# Mutating a nanobody against glucosyl-3-phosphoglycerate synthase

The target is a bacterial glucosyl-3-phosphoglycerate synthase, and the binder is a nanobody.

Target sequence: MKITAIIPAYNEVKHIADVLLVLKKVNIIDEIIVVSDGSCDGTAEKARSFGVNVIELKNNLGKGGAMKEGLKNCGASIVLFLDADLIGLTEKHIYNLLSPVINDFADMTIGIFANGRLATDLAQKIAPHLSGQRAVKKSVIDNIENMYITRYGIEAALTKYAEINNLRVDMVPLPDMTHHMKEEKLGLAKGFAARLKMYWDILRCMGIHIKRKRAGGKR

Starting nanobody: QVQLQESGGGLVQSGGSLRLSCAASRNISSLNRVGWYRQAPGNQRELVASIADYGSKQYVDSVKGRFTISRDIAENTVYLQMNSLNPEDTAVYYCKGHSVLNGKINLYWGKGTQVTVSS

Numbering is sequential along each chain, without an antibody scheme. The site on the target spans a helix from Tyr95 to Asn103, a loop carrying Asp104 and Phe105, and a loop and strand from Asn166 to Pro173. The nanobody meets it with framework residues and all three CDR loops.

Structures and outcomes alike are computed rather than measured, with each mutation's effect inferred from how a predicted interface is rated. Each candidate is compared with the parent sequence, the best design so far. All mutations are in the binder.

## Candidate 1: Tyr54 to Thr, Lys96 to Gly, Gly103 to Leu

These mutations give a large predicted loss, with no reliable pose. In the parent sequence, binder Tyr54 rests on target Pro173, Lys96 hydrogen-bonds to the backbone of target Asn103 and lies against target Phe105, and the Gly103 backbone bonds to target Tyr95. With three contact points altered, no single mutation can be blamed.

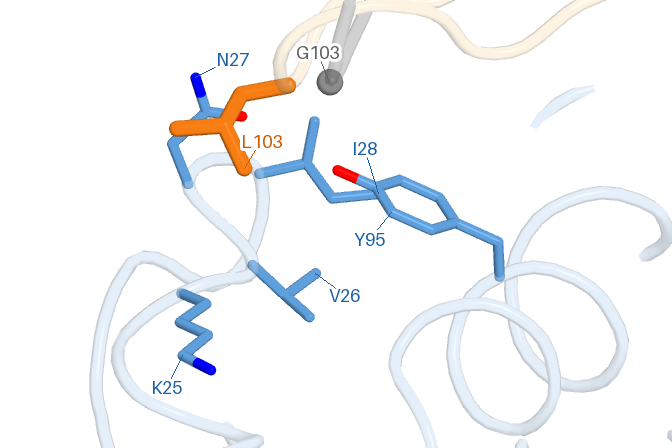
Gly103 to Leu overlaid on the parent pose, with the old residue gray, the new one orange and target residues, including Ile28 and Tyr95, blue. These views use one predicted model apiece and draw its polar contacts as dashes; the description keeps to bonds found in a majority of the models.

## Candidate 2: Val34 to Ile, Ser99 to Asp

A large predicted loss follows, and the binder's placement becomes uncertain. Binder Val34 in CDR1 only grazes target Phe105, and binder Ser99 in CDR3 has no stable partner, so the contacts do not explain the result.

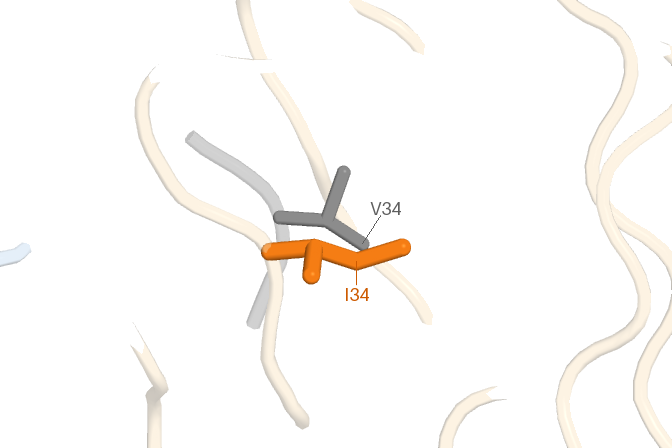
Val34 to Ile, with no target residue near enough to draw.

## Candidate 3: Arg33 to Tyr, Gly35 to Ser

This CDR1 pair causes a large predicted loss and leaves no dependable pose. Binder Arg33 forms a salt bridge with target Asp170 and lies against target Pro100 and Phe105. Tyrosine cannot supply that charge, while serine at 35 may crowd the phenyl ring that glycine just brushes.

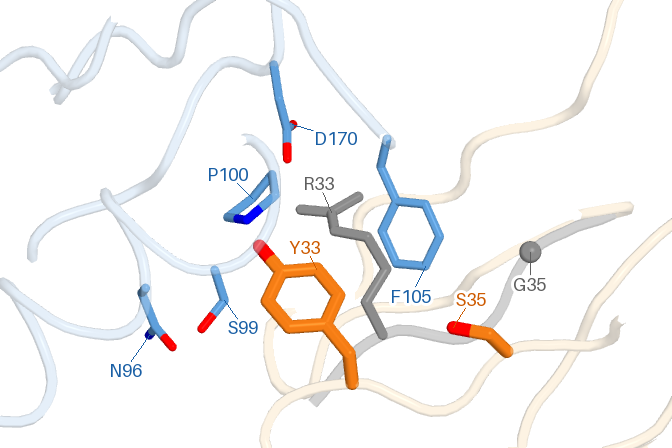
Arg33 to Tyr and Gly35 to Ser near target Pro100, Phe105 and Asp170.

## Candidate 4: Leu101 to Ile, Leu107 to Ala

The prediction is essentially unchanged by these CDR3 mutations, and neither is kept. Position 101 has no lasting contact either way, and alanine gives up leucine's contact with target Asn103.

The pose shifts: binder Asn32, Arg33 and Leu47 gain contacts with target Tyr95, Ser99 and Asn103, respectively. Meanwhile binder Arg33 and Tyr37 leave target Phe105, and Tyr37 loses its bond to the target Asp104 backbone. These changes may offset one another.

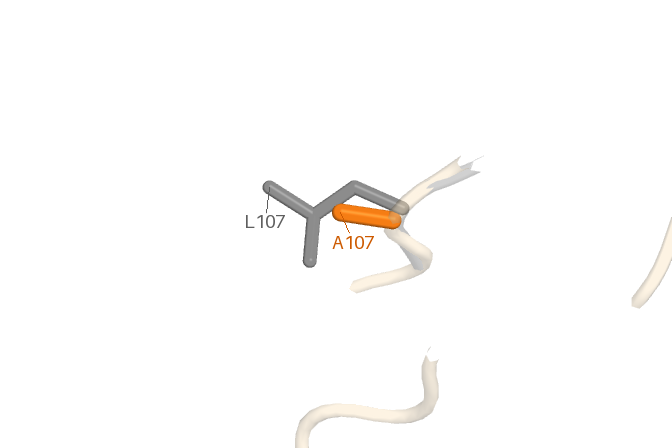
Leu107 to Ala, with the parent binder overlaid on the new pose and no target residue in range.

## Candidate 5: Tyr54 to Leu, Lys96 to Ile

The result is a large predicted loss without a trustworthy pose. Leucine removes the CDR2 ring that meets target Pro173, and isoleucine cannot replace lysine's hydrogen bond to target Asn103. Hydrophobic bulk alone seems insufficient at one or both positions.

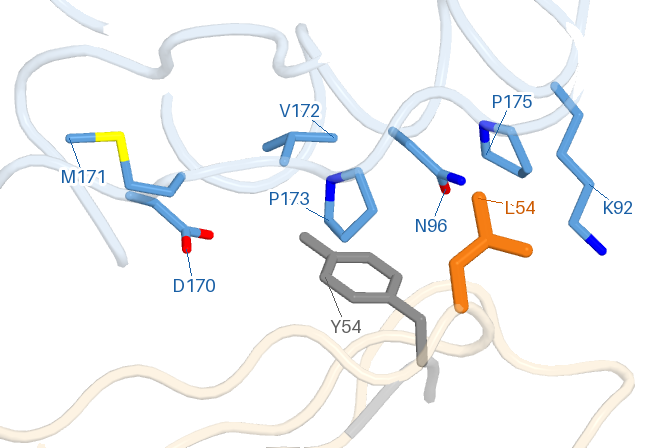
Tyr54 to Leu beside target Asp170, Val172 and Pro173.

## Candidate 6: Val34 to Ile, Gln58 to Ile

This pair yields a predicted gain and becomes the parent sequence. In CDR2, Gln58 only skims the target, whereas Ile58 packs against target Arg168 and Asp170, plausibly along their side-chain carbons. Position 34 still just grazes target Phe105, so Ile58 is the likelier contributor, though it is not isolated. The tolerance of Ile34 here suggests that Asp99 was the trouble in candidate 2.

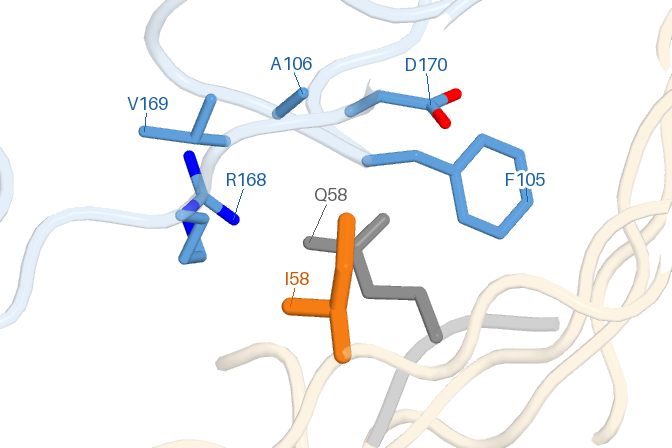
Gln58 to Ile near target Arg168, Val169 and Asp170.

## Candidate 7: Arg33 to Tyr, Leu107 to Tyr

The two tyrosines bring a large predicted loss, and the pose is unresolved. As in candidate 3, the charge that pairs with target Asp170 is removed, a plausible shared cause. A larger ring at 107 may also fit poorly against target Asn103.

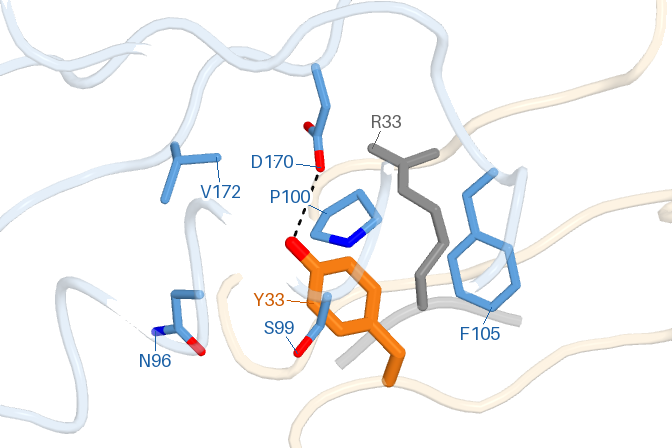
Arg33 to Tyr beside target Phe105 and Asp170.

## Candidate 8: Gly35 to Trp, Ser50 to Gln

Enlarging these residues produces a large predicted loss, with no credible placement. Binder Gly35 and Ser50 both border target Phe105, with the CDR2 serine packed against it. Bigger side chains probably take up the space that ring needs.

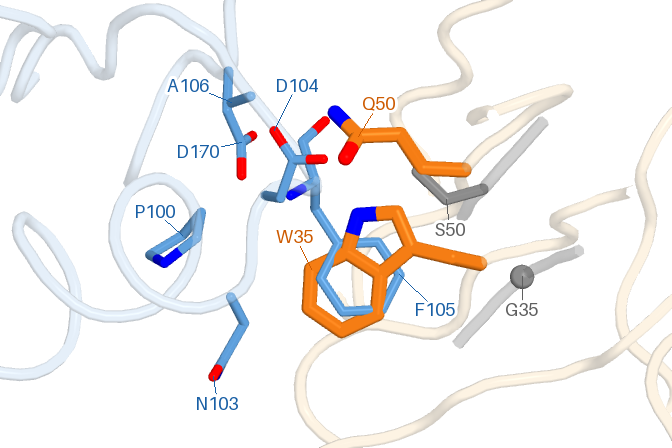
Gly35 to Trp and Ser50 to Gln overlaid on the parent pose, near target Asp104, Phe105 and Ala106.

## Candidate 9: Asn102 to Asp, Leu107 to Ala

This candidate is predicted to be about level with the parent sequence, which stays. Binder position 102 has no persistent contact before or after, and Ala107 only brushes target Asn103. Leucine's packing there again appears dispensable.

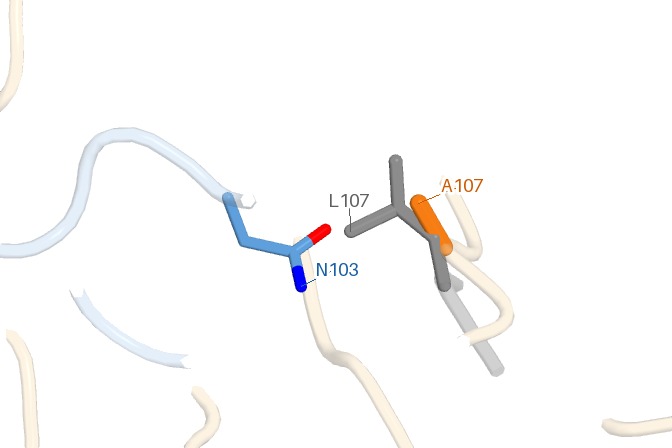
Leu107 to Ala beside target Asn103.

## Candidate 10: Arg33 to Ser, Lys96 to Ser

Serine at both positions gives a large predicted loss and no reliable complex. It is uncharged and probably too short to replace either the salt bridge to target Asp170 or the bond to target Asn103. Two long side chains that flank target Phe105 also disappear.

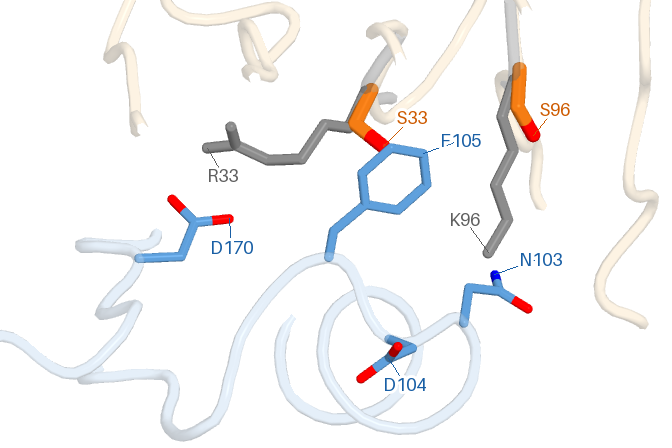
Arg33 to Ser and Lys96 to Ser overlaid on the parent pose, near target Asn103, Phe105 and Asp170.

## Candidate 11: Ser50 to Asn, Tyr54 to Asp

A large predicted loss accompanies these CDR2 mutations, leaving the pose in doubt. In the current parent sequence, binder Tyr54 hydrogen-bonds to target Asp170 and covers target Val172 and Pro173. Aspartate lacks the ring and may repel Asp170, while asparagine at 50 could crowd target Phe105.

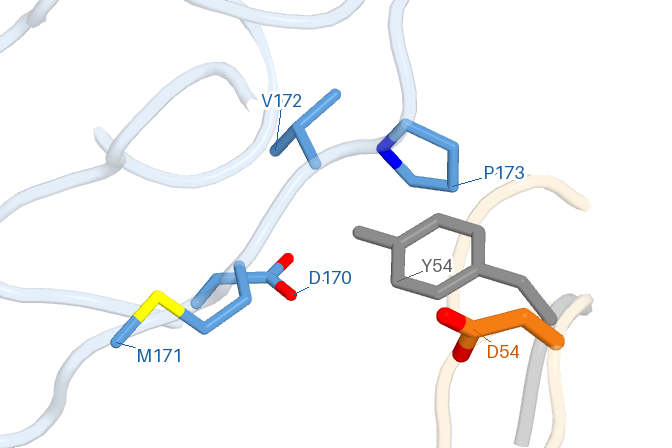
Tyr54 to Asp overlaid on the parent pose, beside target Asp170 through Pro173.

## Candidate 12: Ser56 to Leu, Ile105 to Val

The predicted loss is large, and no convincing pose emerges. Binder Ile105 in CDR3 sits against target Tyr95 and Ser99, while Ser56 in CDR2 lightly touches target Asp170 and Met171. Valine may pack less fully, or leucine may crowd the strand.

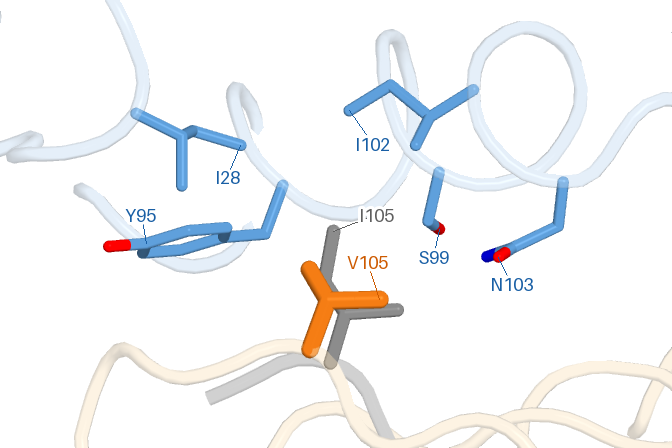
Ile105 to Val near target Tyr95, Ser99 and Ile102.

## Candidate 13: Asp53 to Ser, His98 to Met

Together these give a predicted gain, and both are carried forward. Met98 in CDR3 retains histidine's packing against target Ser99, Pro100, Asn103 and Phe105 but drops its hydrogen bond to Asn103. A flexible, nonpolar chain may fit this patch better. Position 53 makes no steady contact, although removing its negative charge could also contribute.

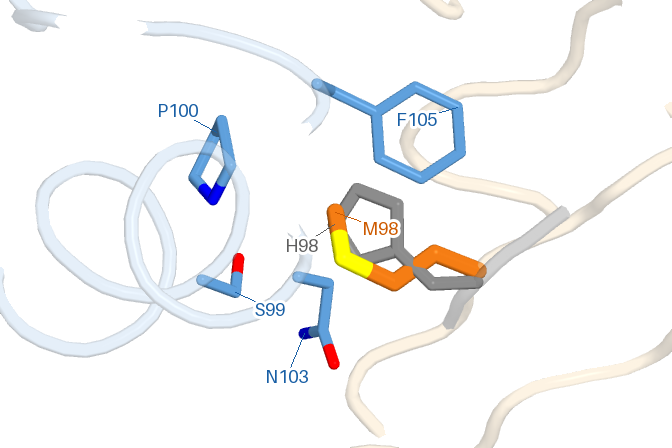
His98 to Met among target Ser99, Pro100, Asn103 and Phe105.

## Candidate 14: Arg33 to Thr, Lys96 to Leu

Replacing both basic residues leads to a large predicted loss, with no dependable placement. Leucine might still cover target Phe105, but the new side chains cannot reproduce the salt bridge to target Asp170 or lysine's bond to target Asn103. The result echoes candidate 10.

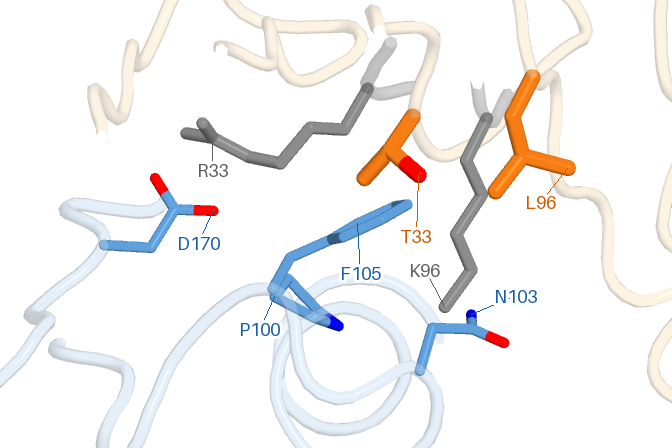
Arg33 to Thr and Lys96 to Leu near target Asn103, Phe105 and Asp170.

## Candidate 15: Lys57 to Leu, Leu101 to Ile

The prediction hardly moves, so the parent sequence is retained. Neither position 57 in CDR2 nor 101 in CDR3 holds a target contact before or after, which fits the neutral outcome.

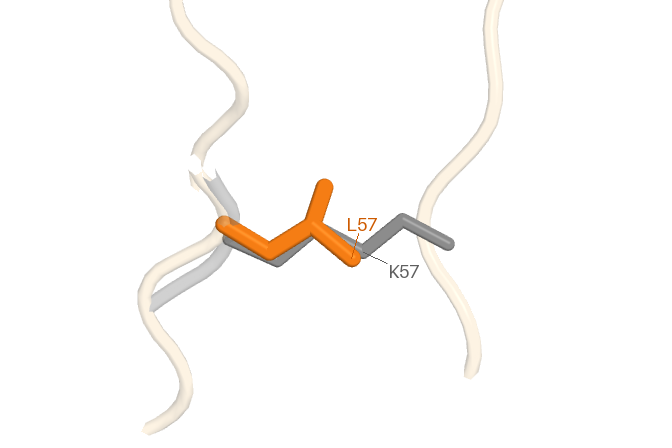
Lys57 to Leu, with no target residue close enough to show.

## Candidate 16: Ser30 to Thr, Asn102 to Asp, Leu107 to Ala

A predicted gain brings all three mutations into the parent sequence. The contacts offer no clear reason: positions 30 in CDR1 and 102 in CDR3 have no stable partners, and alanine at 107 reduces contact with target Asn103. The last two mutations were neutral in candidate 9, which points toward Thr30, but the parent sequence has also changed since then.

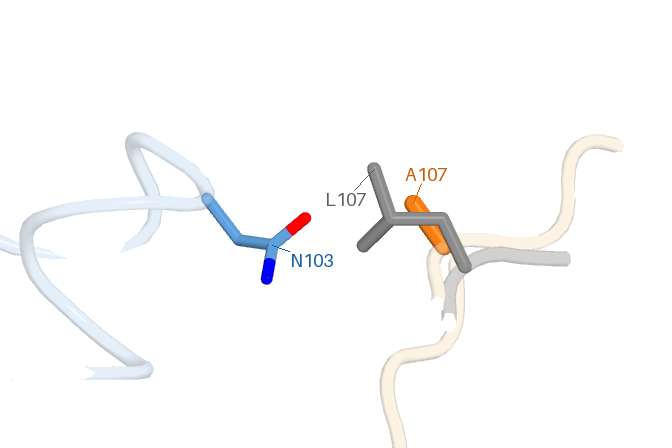
Leu107 to Ala next to target Asn103.

## Candidate 17: Lys96 to Thr, Asn106 to Gly

This CDR3 pair shows a predicted loss and is dropped. Binder Thr96 still meets target Phe105 but lacks the bond to the target Asn103 backbone, and binder Tyr37 loses its contact with Phe105. Position 106 remains at the edge of target Asn103. Lysine's reach probably matters, though glycine could also loosen the loop.

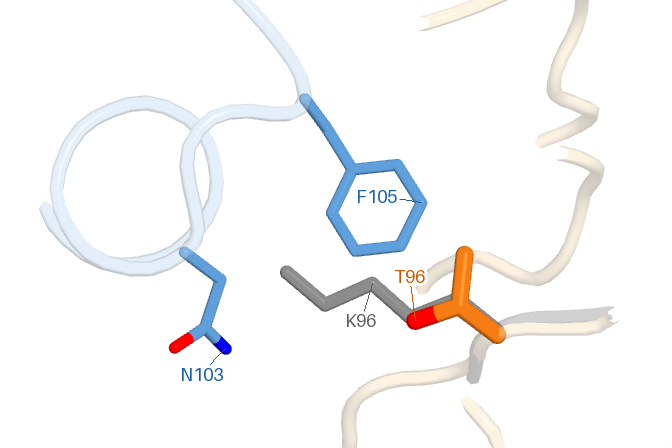
Lys96 to Thr beside target Asn103 and Phe105.

## The resulting design

The best design is candidate 16, which combines Ser30 to Thr, Val34 to Ile, Asp53 to Ser, Gln58 to Ile, His98 to Met, Asn102 to Asp and Leu107 to Ala. It shows a large predicted gain over the start, with moderate confidence in its modelled interface.

Final nanobody: QVQLQESGGGLVQSGGSLRLSCAASRNISTLNRIGWYRQAPGNQRELVASIASYGSKIYVDSVKGRFTISRDIAENTVYLQMNSLNPEDTAVYYCKGMSVLDGKINAYWGKGTQVTVSS

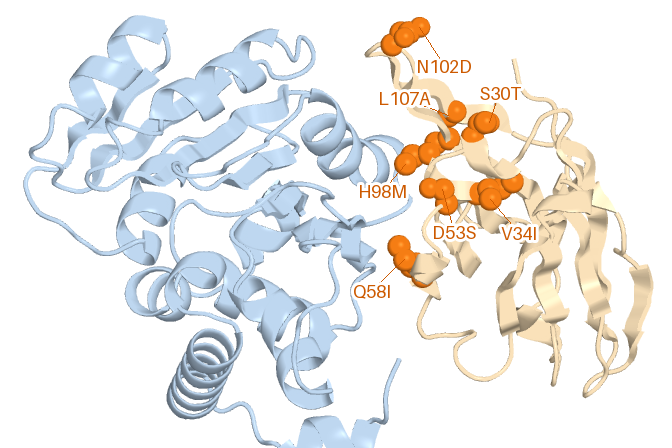
The final complex, with the target pale blue, the binder pale orange and side chains that differ from the start as orange spheres.

## What this target wants from a binder

The predictions favor a binder that surrounds target Phe105, here with Arg33, Tyr37, Leu47, Ser50, Lys96 and Met98. Long, basic side chains appear to suit binder positions 33 and 96, where they flank the ring while reaching target Asp170 and the Asn103 backbone. Small residues at 35 and 50 seem to leave the ring room.

Along the target strand, the favored design has an aromatic hydrogen-bond donor at binder position 54 and a branched hydrophobic residue at 58. Against the helix, it places nonpolar Met98, Val100 and Ile105, with the Gly103 backbone bonded to target Tyr95. Binder positions 57, 101, 102 and 107 tolerate some change.

Because mutations always come in groups, advice on any one position is an inference. The predictions argue against removing the charges at 33 and 96, replacing the ring at 54 or adding bulk at 35 and 50. More tentatively, they disfavor aspartate at binder position 99 and the pairing of a larger residue at 56 with a shorter one at 105.